Designing a nanobody against a bacterial GNAT acetyltransferase

The target is a bacterial N-acetyltransferase of the GNAT family, possibly one domain of a larger protein. The site spans a beta strand, nearby loops and a helix, with hydrophobic side chains lying among charged ones.

Target sequence: HHIIVNEIDEKIISSCVCVIIPNLTRNARSYAFIENVVTHADYRGMGYASECLNFAGEIAKKENCYKMMLLTGSKDESTLNFYKNAGYNCADKTAFIQWIK

Starting nanobody sequence: DVQLVESGGGLVQPGGSLRLSCAASGRTFRNLIMGWFRQAPGKAREFVVAITRDGKTYDAVSLEGRFTISRDNAKNTVYLQINSLRPEDTAVYYCASNFRILGASVRDENYYYYWGQGTLVTVSS

Modelled complex:
Amino acid sequence: HHIIVNEIDEKIISSCVCVIIPNLTRNARSYAFIENVVTHADYRGMGYASECLNFAGEIAKKENCYKMMLLTGSKDESTLNFYKNAGYNCADKTAFIQWIK
Amino acid sequence: DVQLVESGGGLVQPGGSLRLSCAASGRTFRNLIMGWFRQAPGKAREFVVAITRDGKTYDAVSLEGRFTISRDNAKNTVYLQINSLRPEDTAVYYCASNFRILGASVRDENYYYYWGQGTLVTVSS
């Protein structure tokens, strides 16, 4: 997996994790799963998270992935709109989670 | 997509100097690491130097400071100054770049996703 960062003055101010998941079938293409999209509070709204996601897209293309996907725990409209504006739709799949205690 | 174009290669006499340039264009990111590799005939490609957007440099220890990298962020261009050229410096010099990634060495060629086509430097009398 890839830990993608924006670094200013040797300080990490934004990051995401891009995980490439192989399919086990002979002809199936890999897909990318995006985790832990974060931006330091003082640097939000400046496009840094978008840059991390855009570069994750370059990784996915280089790895011949057929899709990129992510999950968010946020219900905030601004967060949801951020992902929609980055090209992620929330209509094509349904996510289910089971917490393990 | 990031596109890298090298220039400045050519024929040079031993003891001379040469300055290579690499311009990044296309869809670029603000926080690219840019660097130089070289490949002599019949040899593996080897790391030369790299520089972050903030100016931090990473040098190949074996090259003993004869190779100096600098960066002009306004032009998205990095420069490689090669001094005291020797015949063993004859190689194709490749510009390479990537977004900053943790957990991998910037000296490793597998760190770099974007590569130029290379520029030939020939050192001979």
């Amino acid at each position: 997996h890839h830990i993608i960062v924006n670094e200013i003055d040797e300080k990490i101010i934004s990051s995401c994790v891009c995980v490439i998941i192989p399919n086990l079938t002979r002809n199936a293409r890999s897909y990318a799963f995006i985790e832990n999209v974060v931006t330091h509070a003082d640097y939000r709204g400046m496009g840094y998270a978008s840059e991390c996601l855009n570069f994750a897209g370059e990784i996915a293309k280089k790895e011949n992935c057929y899709k990129m996907m992510l999950l968010t725990g946020s219900k905030d409209e601004s967060t949801l709109n951020f992902y929609k504006n980055a090209g992620y739709n929330c209509a094509d799949k349904t996510a289910f989670i089971q917490w393990i205690k | 997509d990031v596109q890298l174009v090298e220039s400045g290669g050519g024929l040079v006499q031993p003891g001379g100097s040469l300055r290579l340039s690499c311009a990044a264009s296309g869809r670029t990111f603000r926080n690219l690491i840019m660097g130089w590799f070289r490949q002599a005939p019949g040899k593996a490609r080897e790391f030369v130097v790299a520089i972050t957007r903030d100016g931090k440099t990473y040098d190949a220890v074996s090259l003993e400071g004869r190779f100096t990298i600098s960066r002009d962020n306004a032009k998205n261009t990095v420069y490689l100054q090669i001094n005291s050229l020797r015949p063993e410096d004859t190689a194709v010099y490749y510009c390479a770049s990537n977004f900053r990634i943790l957990g991998a060495s910037v000296r490793d060629e597998n760190y770099y996703y974007y590569w130029g086509q290379g520029t030939l430097v020939t050192v001979s009398s």

Every structure and binding effect described here is computed, not measured. Numbering runs sequentially along each chain, without an antibody scheme. Mutations are always in the nanobody, and each trial is compared with the template, the best design so far. At the start, the nanobody's CDR3 loop pairs with the target's strand and covers the target's Phe55, while CDR1 lies along the helix.

What happens if leucine 102 goes to arginine and tyrosine 113 to leucine? Leu102 pairs backbones with the target's Ile3 and touches its Ile3 and Val5; Tyr113 rests on the target's Phe55, Ile59 and Lys62. Predicted affinity falls, and no reliable pose emerges. A charge among hydrophobic residues or the missing ring could be responsible.

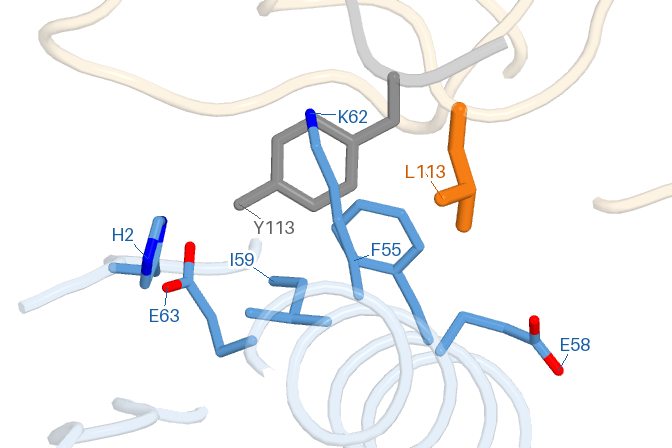
Tyrosine 113 to leucine near the target's Phe55, Ile59 and Lys62, with the old side chain gray, the new one orange and target residues blue. In every panel, a dashed line is a polar contact in that particular model; some don't hold up in repeat predictions, and the text doesn't count them.

How about asparagine 31 to histidine with leucine 102 to valine? Asn31 only grazes the target's Val5, Asn6 and Glu7, while Leu102 lies on the strand. The predicted effect is negative, leaving the pose uncertain. Valine may be too short, or histidine too bulky.

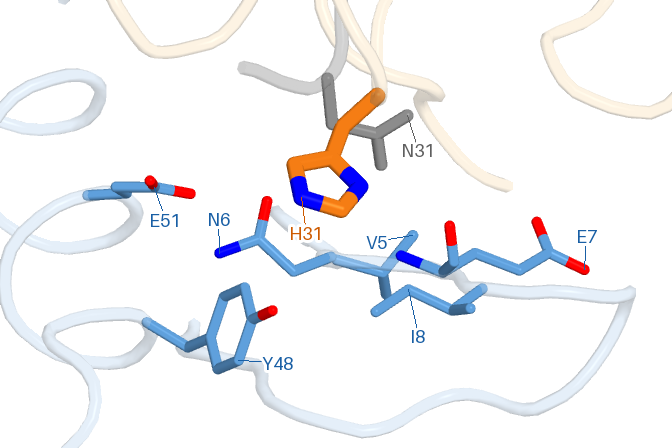
Asparagine 31 to histidine near the target's Asn6, Tyr48 and Glu51.

Now, what of phenylalanine 99 to proline and leucine 102 to proline? Leu102 pairs with the strand, and Phe99 sits between strand and helix, against the target's Ile4, Val5, Asn6, Glu51, Cys52 and Phe55. This is computed to be unfavorable, with no dependable placement. Proline lacks a backbone NH and restricts the chain, which probably disturbs strand pairing.

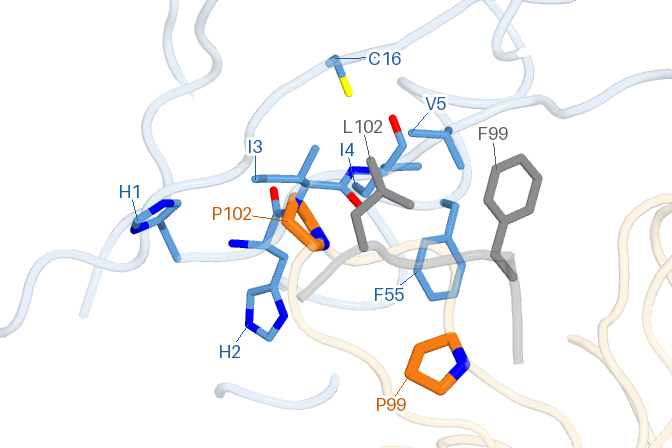
Phenylalanine 99 and leucine 102 to proline, overlaid on the template's pose by the target's Ile3, Val5 and Phe55.

What follows from leucine 102 to phenylalanine and tyrosine 112 to glutamate? Leu102 touches the target's Ile3 and Val5, whereas Tyr112 has no lasting contact. The pair is predicted to be harmful, and the pose is unresolved. The ring may crowd the strand, or glutamate may unsettle the loop.

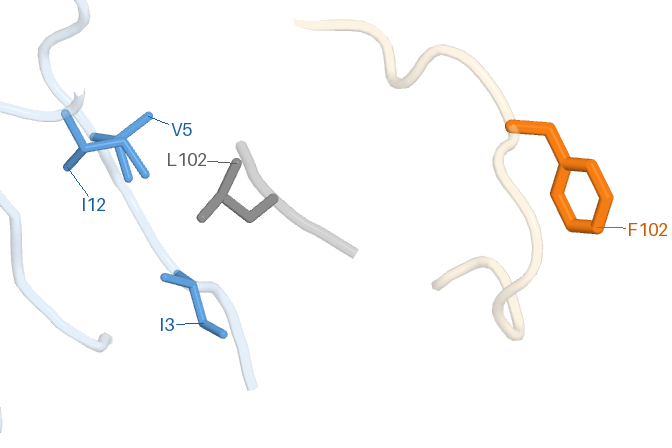
Leucine 102 to phenylalanine, overlaid on the template's pose by the target's Ile3, Val5 and Ile12.

Turning to CDR1, what do phenylalanine 29 to methionine and asparagine 31 to aspartate do? Phe29 leans on the target's Asn54, Phe55 and Glu58, and Asn31 skims the strand. Predicted affinity drops, without a trustworthy pose. Aspartate may be repelled by the target's Glu7 and Glu51, though losing the ring could also matter.

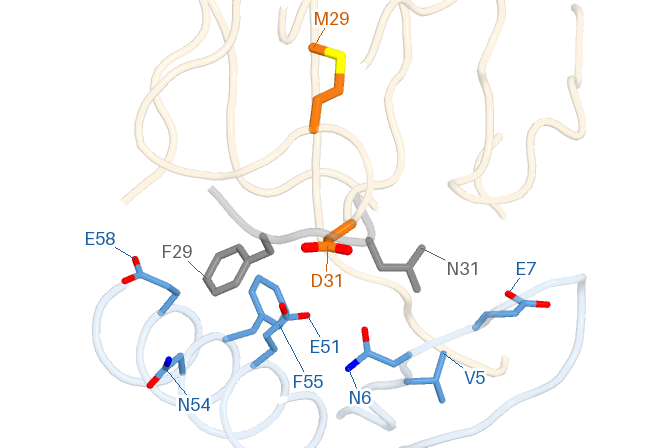
Phenylalanine 29 to methionine and asparagine 31 to aspartate, overlaid on the template's pose by the target's Glu7, Glu51 and Phe55.

What does phenylalanine 99 to leucine do alone? The old ring occupies the groove by the target's Ile4, Cys52 and Phe55. The mutation is predicted to be deleterious, and the nanobody cannot be placed with confidence. Hydrophobicity is apparently not enough here, and leucine's branched shape may fit poorly.

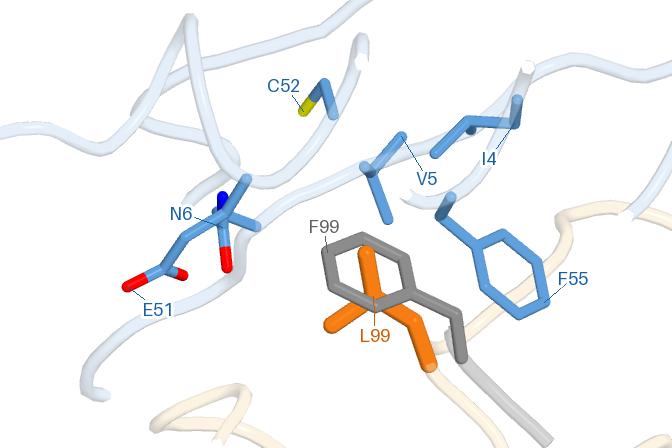
Phenylalanine 99 to leucine near the target's Ile4, Cys52 and Phe55.

And phenylalanine 99 to methionine with asparagine 110 to tyrosine? Phe99 sits in that same groove, and Asn110 makes no steady contact. Predicted affinity rises, so both mutations enter the template. Met99 touches the target's Ile4, Glu51, Cys52 and Phe55, while Tyr110 has no settled partner. The nanobody's Phe29 also reaches the target's Glu51, and its Ile101 the target's His2. Flexible, unbranched methionine may suit the groove, although this trial cannot separate the mutations.

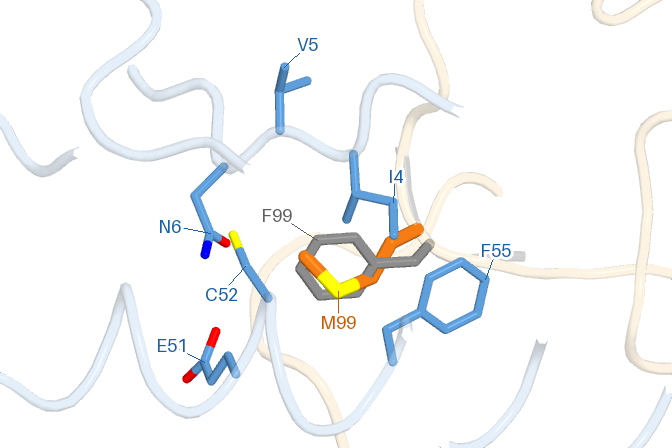
Phenylalanine 99 to methionine near the target's Ile4, Glu51, Cys52 and Phe55.

What comes of phenylalanine 29 to serine and tyrosine 114 to valine? Phe29 now touches the target's Glu51, Asn54 and Phe55, and Tyr114 its Phe55 and Glu58. The predicted effect is strongly negative, with no credible pose. Removing both rings probably leaves too little covering the helix.

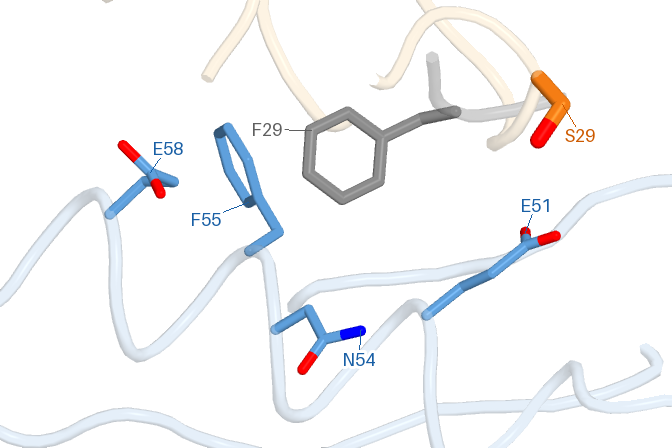
Phenylalanine 29 to serine, overlaid on the template's pose by the target's Glu51, Asn54 and Phe55.

How do asparagine 98 to arginine and isoleucine 101 to valine fare? Both old residues touch the target's Phe55, and Ile101 also meets its His2. The pair is computed to be highly favorable and joins the template. Arg98 lies against the target's Phe55, while Val101 keeps only the target's His2. Elsewhere in the nanobody, Phe29 leaves the helix, Asn31 gains the target's Tyr48 and a hydrogen bond to its Glu51, and Arg53 meets the target's Ile8. Arginine can stack on aromatic rings, and valine may make room for it, but neither is tested alone.

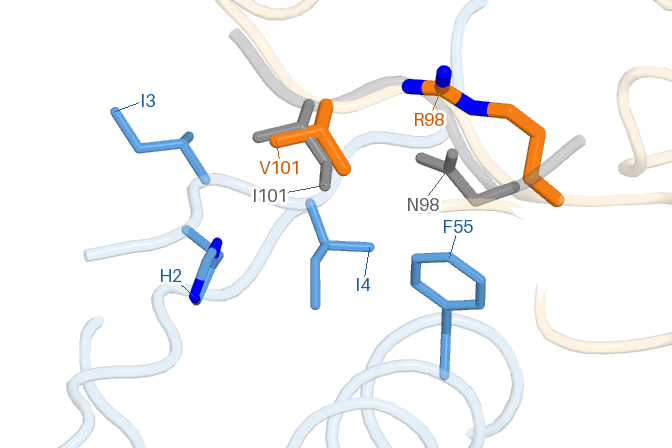
Asparagine 98 to arginine and isoleucine 101 to valine near the target's His2 and Phe55.

In CDR2, what does aspartate 54 to serine do? Asp54 hydrogen bonds to the backbone of the target's Asp9, close to that residue's like charge. The mutation is predicted to be neutral, and the template stays. Ser54 just brushes the target's Glu10, so the lost bond and the relieved repulsion may roughly cancel.

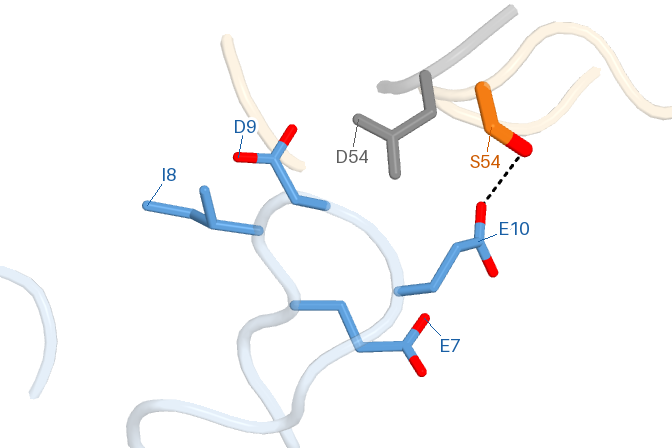
Aspartate 54 to serine near the target's Asp9 and Glu10.

What about asparagine 31 to arginine with tyrosine 111 to threonine? Asn31 touches the target's Asn6 and Tyr48 and hydrogen bonds to its Glu51; Tyr111 both touches and hydrogen bonds to the target's His2. Predicted affinity falls sharply. Arg31 bonds to the target's Asn6 and forms a salt bridge with its Glu51, as the nanobody's Arg27 now does too. However, the nanobody's Arg30 loses the target's Met46, Tyr48 and Glu51, and Thr111 loses the target's His2. The new bridges seem merely to displace an existing anchor.

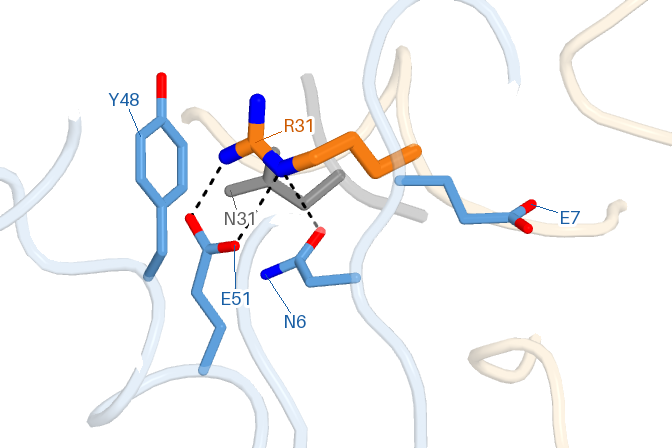
Asparagine 31 to arginine near the target's Asn6, Tyr48 and Glu51.

Where do threonine 28 to serine and tyrosine 111 to glycine lead? Thr28 grazes the target's Glu51, and Tyr111 holds its His2. The result is computed to be unfavorable. Ser28 behaves much like threonine, but Gly111 gives up the target's His2, and the nanobody's Tyr110 loses a hydrogen bond it has by now formed with the target's Glu63. The missing ring is the likelier cause.

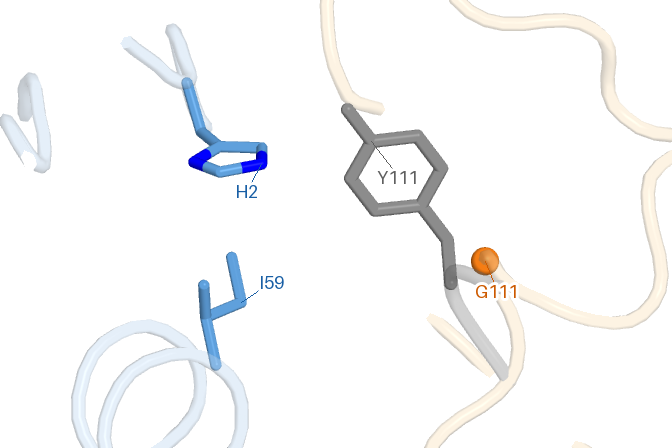
Tyrosine 111 to glycine near the target's His2 and Ile59.

What if methionine 99 goes back to phenylalanine? Met99 contacts the target's Ile4, Glu51, Cys52 and Phe55. The predicted effect is negative. Phe99 touches the target's Asn6, Glu51 and Phe55 but misses Ile4 and Cys52. This single mutation supports methionine in this template, probably because it bends into space the rigid ring cannot reach.

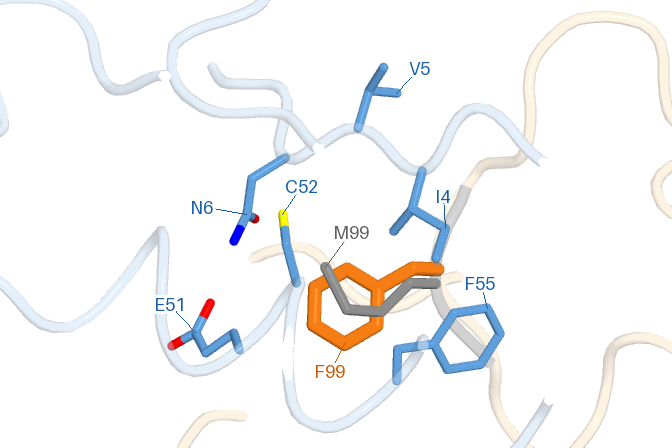
Methionine 99 to phenylalanine near the target's Ile4, Asn6, Cys52 and Phe55.

How does the design respond to tyrosine 111 to tryptophan and tyrosine 114 to lysine? Tyr111 bonds to the target's His2, and Tyr114 rests on its Glu58. Predicted affinity declines. Trp111 touches the target's His2 and Ile59 without the hydrogen bond, and Lys114 forms a salt bridge with the target's Glu58. An exposed bridge may not repay the lost bond and ring packing.

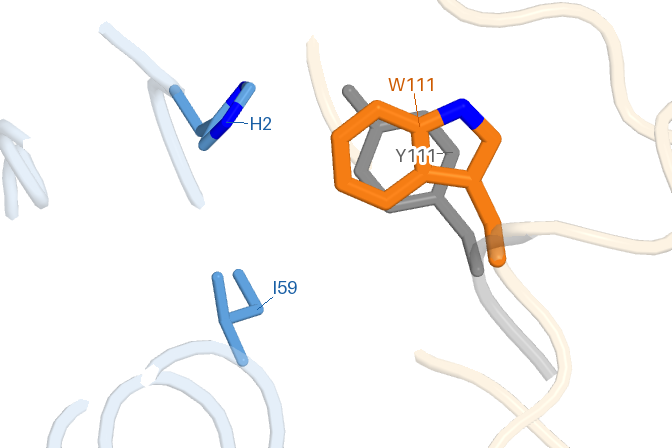
Tyrosine 111 to tryptophan near the target's His2 and Ile59.

What results from aspartate 54 to arginine and tyrosine 110 to isoleucine? Asp54 bonds to the target's Asp9, while Tyr110 now touches the target's His2 and Lys62 and hydrogen bonds with Lys62 and Glu63. The pair is predicted to be very harmful. Arg54 forms a salt bridge with the target's Glu10, but Ile110 only rests on its Lys62. The nanobody's Asn31 also loses its bond to the target's Glu51, and Leu102 its contact with the target's Ile12. These scattered losses probably outweigh the bridge.

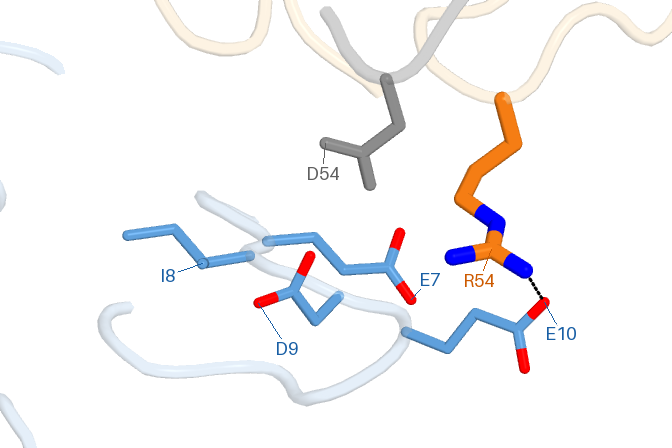
Aspartate 54 to arginine near the target's Asp9 and Glu10.

And aspartate 54 to asparagine with tyrosine 111 to arginine? The old residues bond to the target's Asp9 and His2, respectively. Predicted affinity drops steeply. Asn54 scarcely reaches the target's Glu10, and Arg111 keeps a bond to its His2 but not the packing. The nanobody's Asn31 and Arg53 lose the contacts they had gained. Since serine is tolerated at 54, suspicion falls mainly on the lost ring at 111.

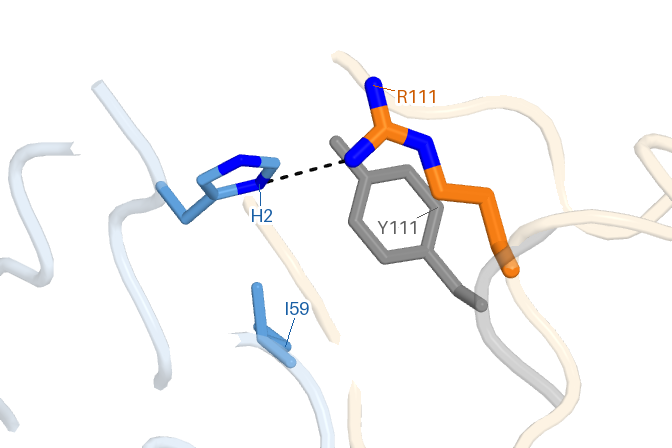
Tyrosine 111 to arginine near the target's His2 and Ile59.

What do leucine 102 to isoleucine and tyrosine 110 to serine bring? Leu102 touches the target's Ile3, Val5 and Ile12, and Tyr110 spans its His2, Lys62 and Glu63. This is predicted to be deleterious. Ile102 keeps the strand pairing but misses the target's Ile12, and Ser110 retains only a backbone hydrogen bond with the target's Lys62. Shorter reach at either position could explain the result.

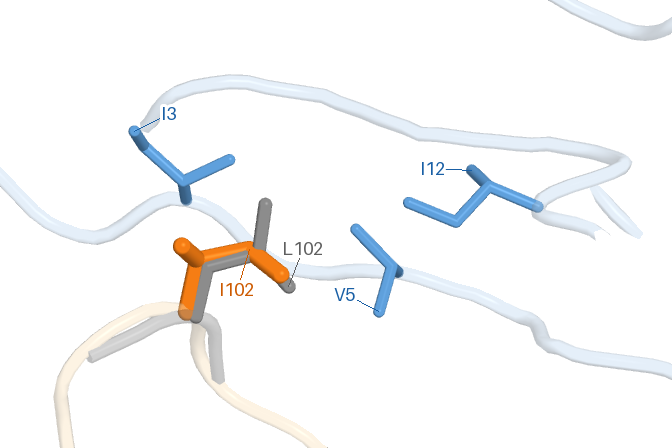
Leucine 102 to isoleucine near the target's Ile3, Val5 and Ile12.

What is the effect of tyrosine 113 to phenylalanine? Tyr113 lies on the target's Phe55, Glu58, Ile59 and Lys62. The mutation is predicted to be beneficial and enters the template. Phe113 keeps those partners, and the nanobody's Tyr111 adds contacts with the target's Phe55 and Ile59. Removing a hydroxyl with no bond to the target may let both rings settle onto this hydrophobic patch.

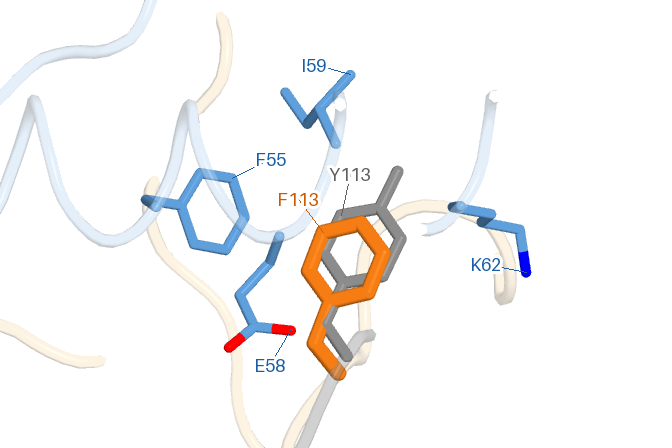
Tyrosine 113 to phenylalanine near the target's Phe55, Glu58, Ile59 and Lys62.

What happens with methionine 99 to phenylalanine and tyrosine 114 to asparagine? Met99 fills the groove, and Tyr114 touches the target's Glu58. Predicted affinity falls. Phe99 again misses the target's Ile4 and Cys52, and Asn114 finds no steady partner. The earlier single reversal suggests that position 99 bears at least part of the cost.

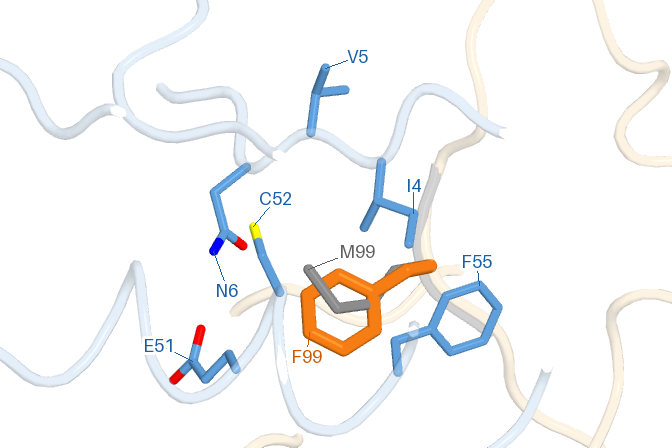
Methionine 99 to phenylalanine near the target's Ile4, Glu51, Cys52 and Phe55.

The best design carries Arg98, Met99, Val101, Tyr110 and Phe113, all in CDR3. Its interface is modelled with confidence, and its predicted affinity is far above that of the start.

Final nanobody sequence: DVQLVESGGGLVQPGGSLRLSCAASGRTFRNLIMGWFRQAPGKAREFVVAITRDGKTYDAVSLEGRFTISRDNAKNTVYLQINSLRPEDTAVYYCASRMRVLGASVRDEYYYFYWGQGTLVTVSS

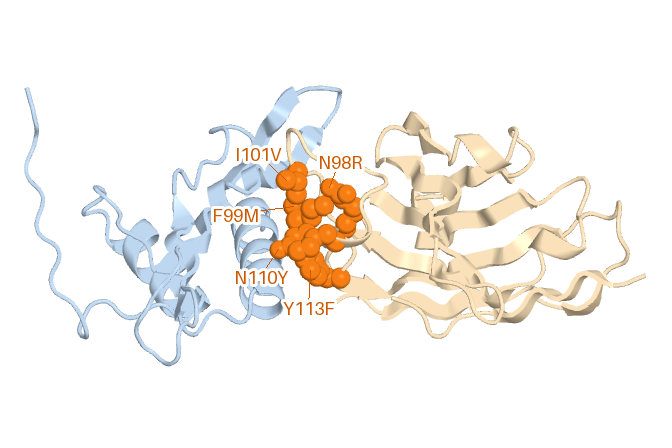
The final complex, with the target pale blue, the nanobody pale orange and side chains that differ from the start as orange spheres.

So what does this target want? Along its strand, the predictions favor backbone pairing by the nanobody's Arg100 and Leu102, with the arginine bridging to the target's Glu7 and the leucine reaching its Ile12. In the groove they prefer flexible methionine at 99. Around the target's Phe55 and Ile59 they favor phenylalanine at 113 and, as a pair, arginine at 98 and valine at 101. Tyrosines at 110 and 111 combine packing with hydrogen bonds to the target's Glu63 and His2, and another at 114 covers its Glu58. In CDR1, Arg30 and the small, neutral Asn31 hold the target's Tyr48 and Glu51, while position 54 in CDR2 accepts aspartate or serine.

The predictions argue against leucine or phenylalanine at 99. With less certainty, since these mutations come in pairs, they also disfavor proline in the pairing segment, replacing Leu102, and trading aromatic packing for new salt bridges, however inviting the target's acidic surface looks.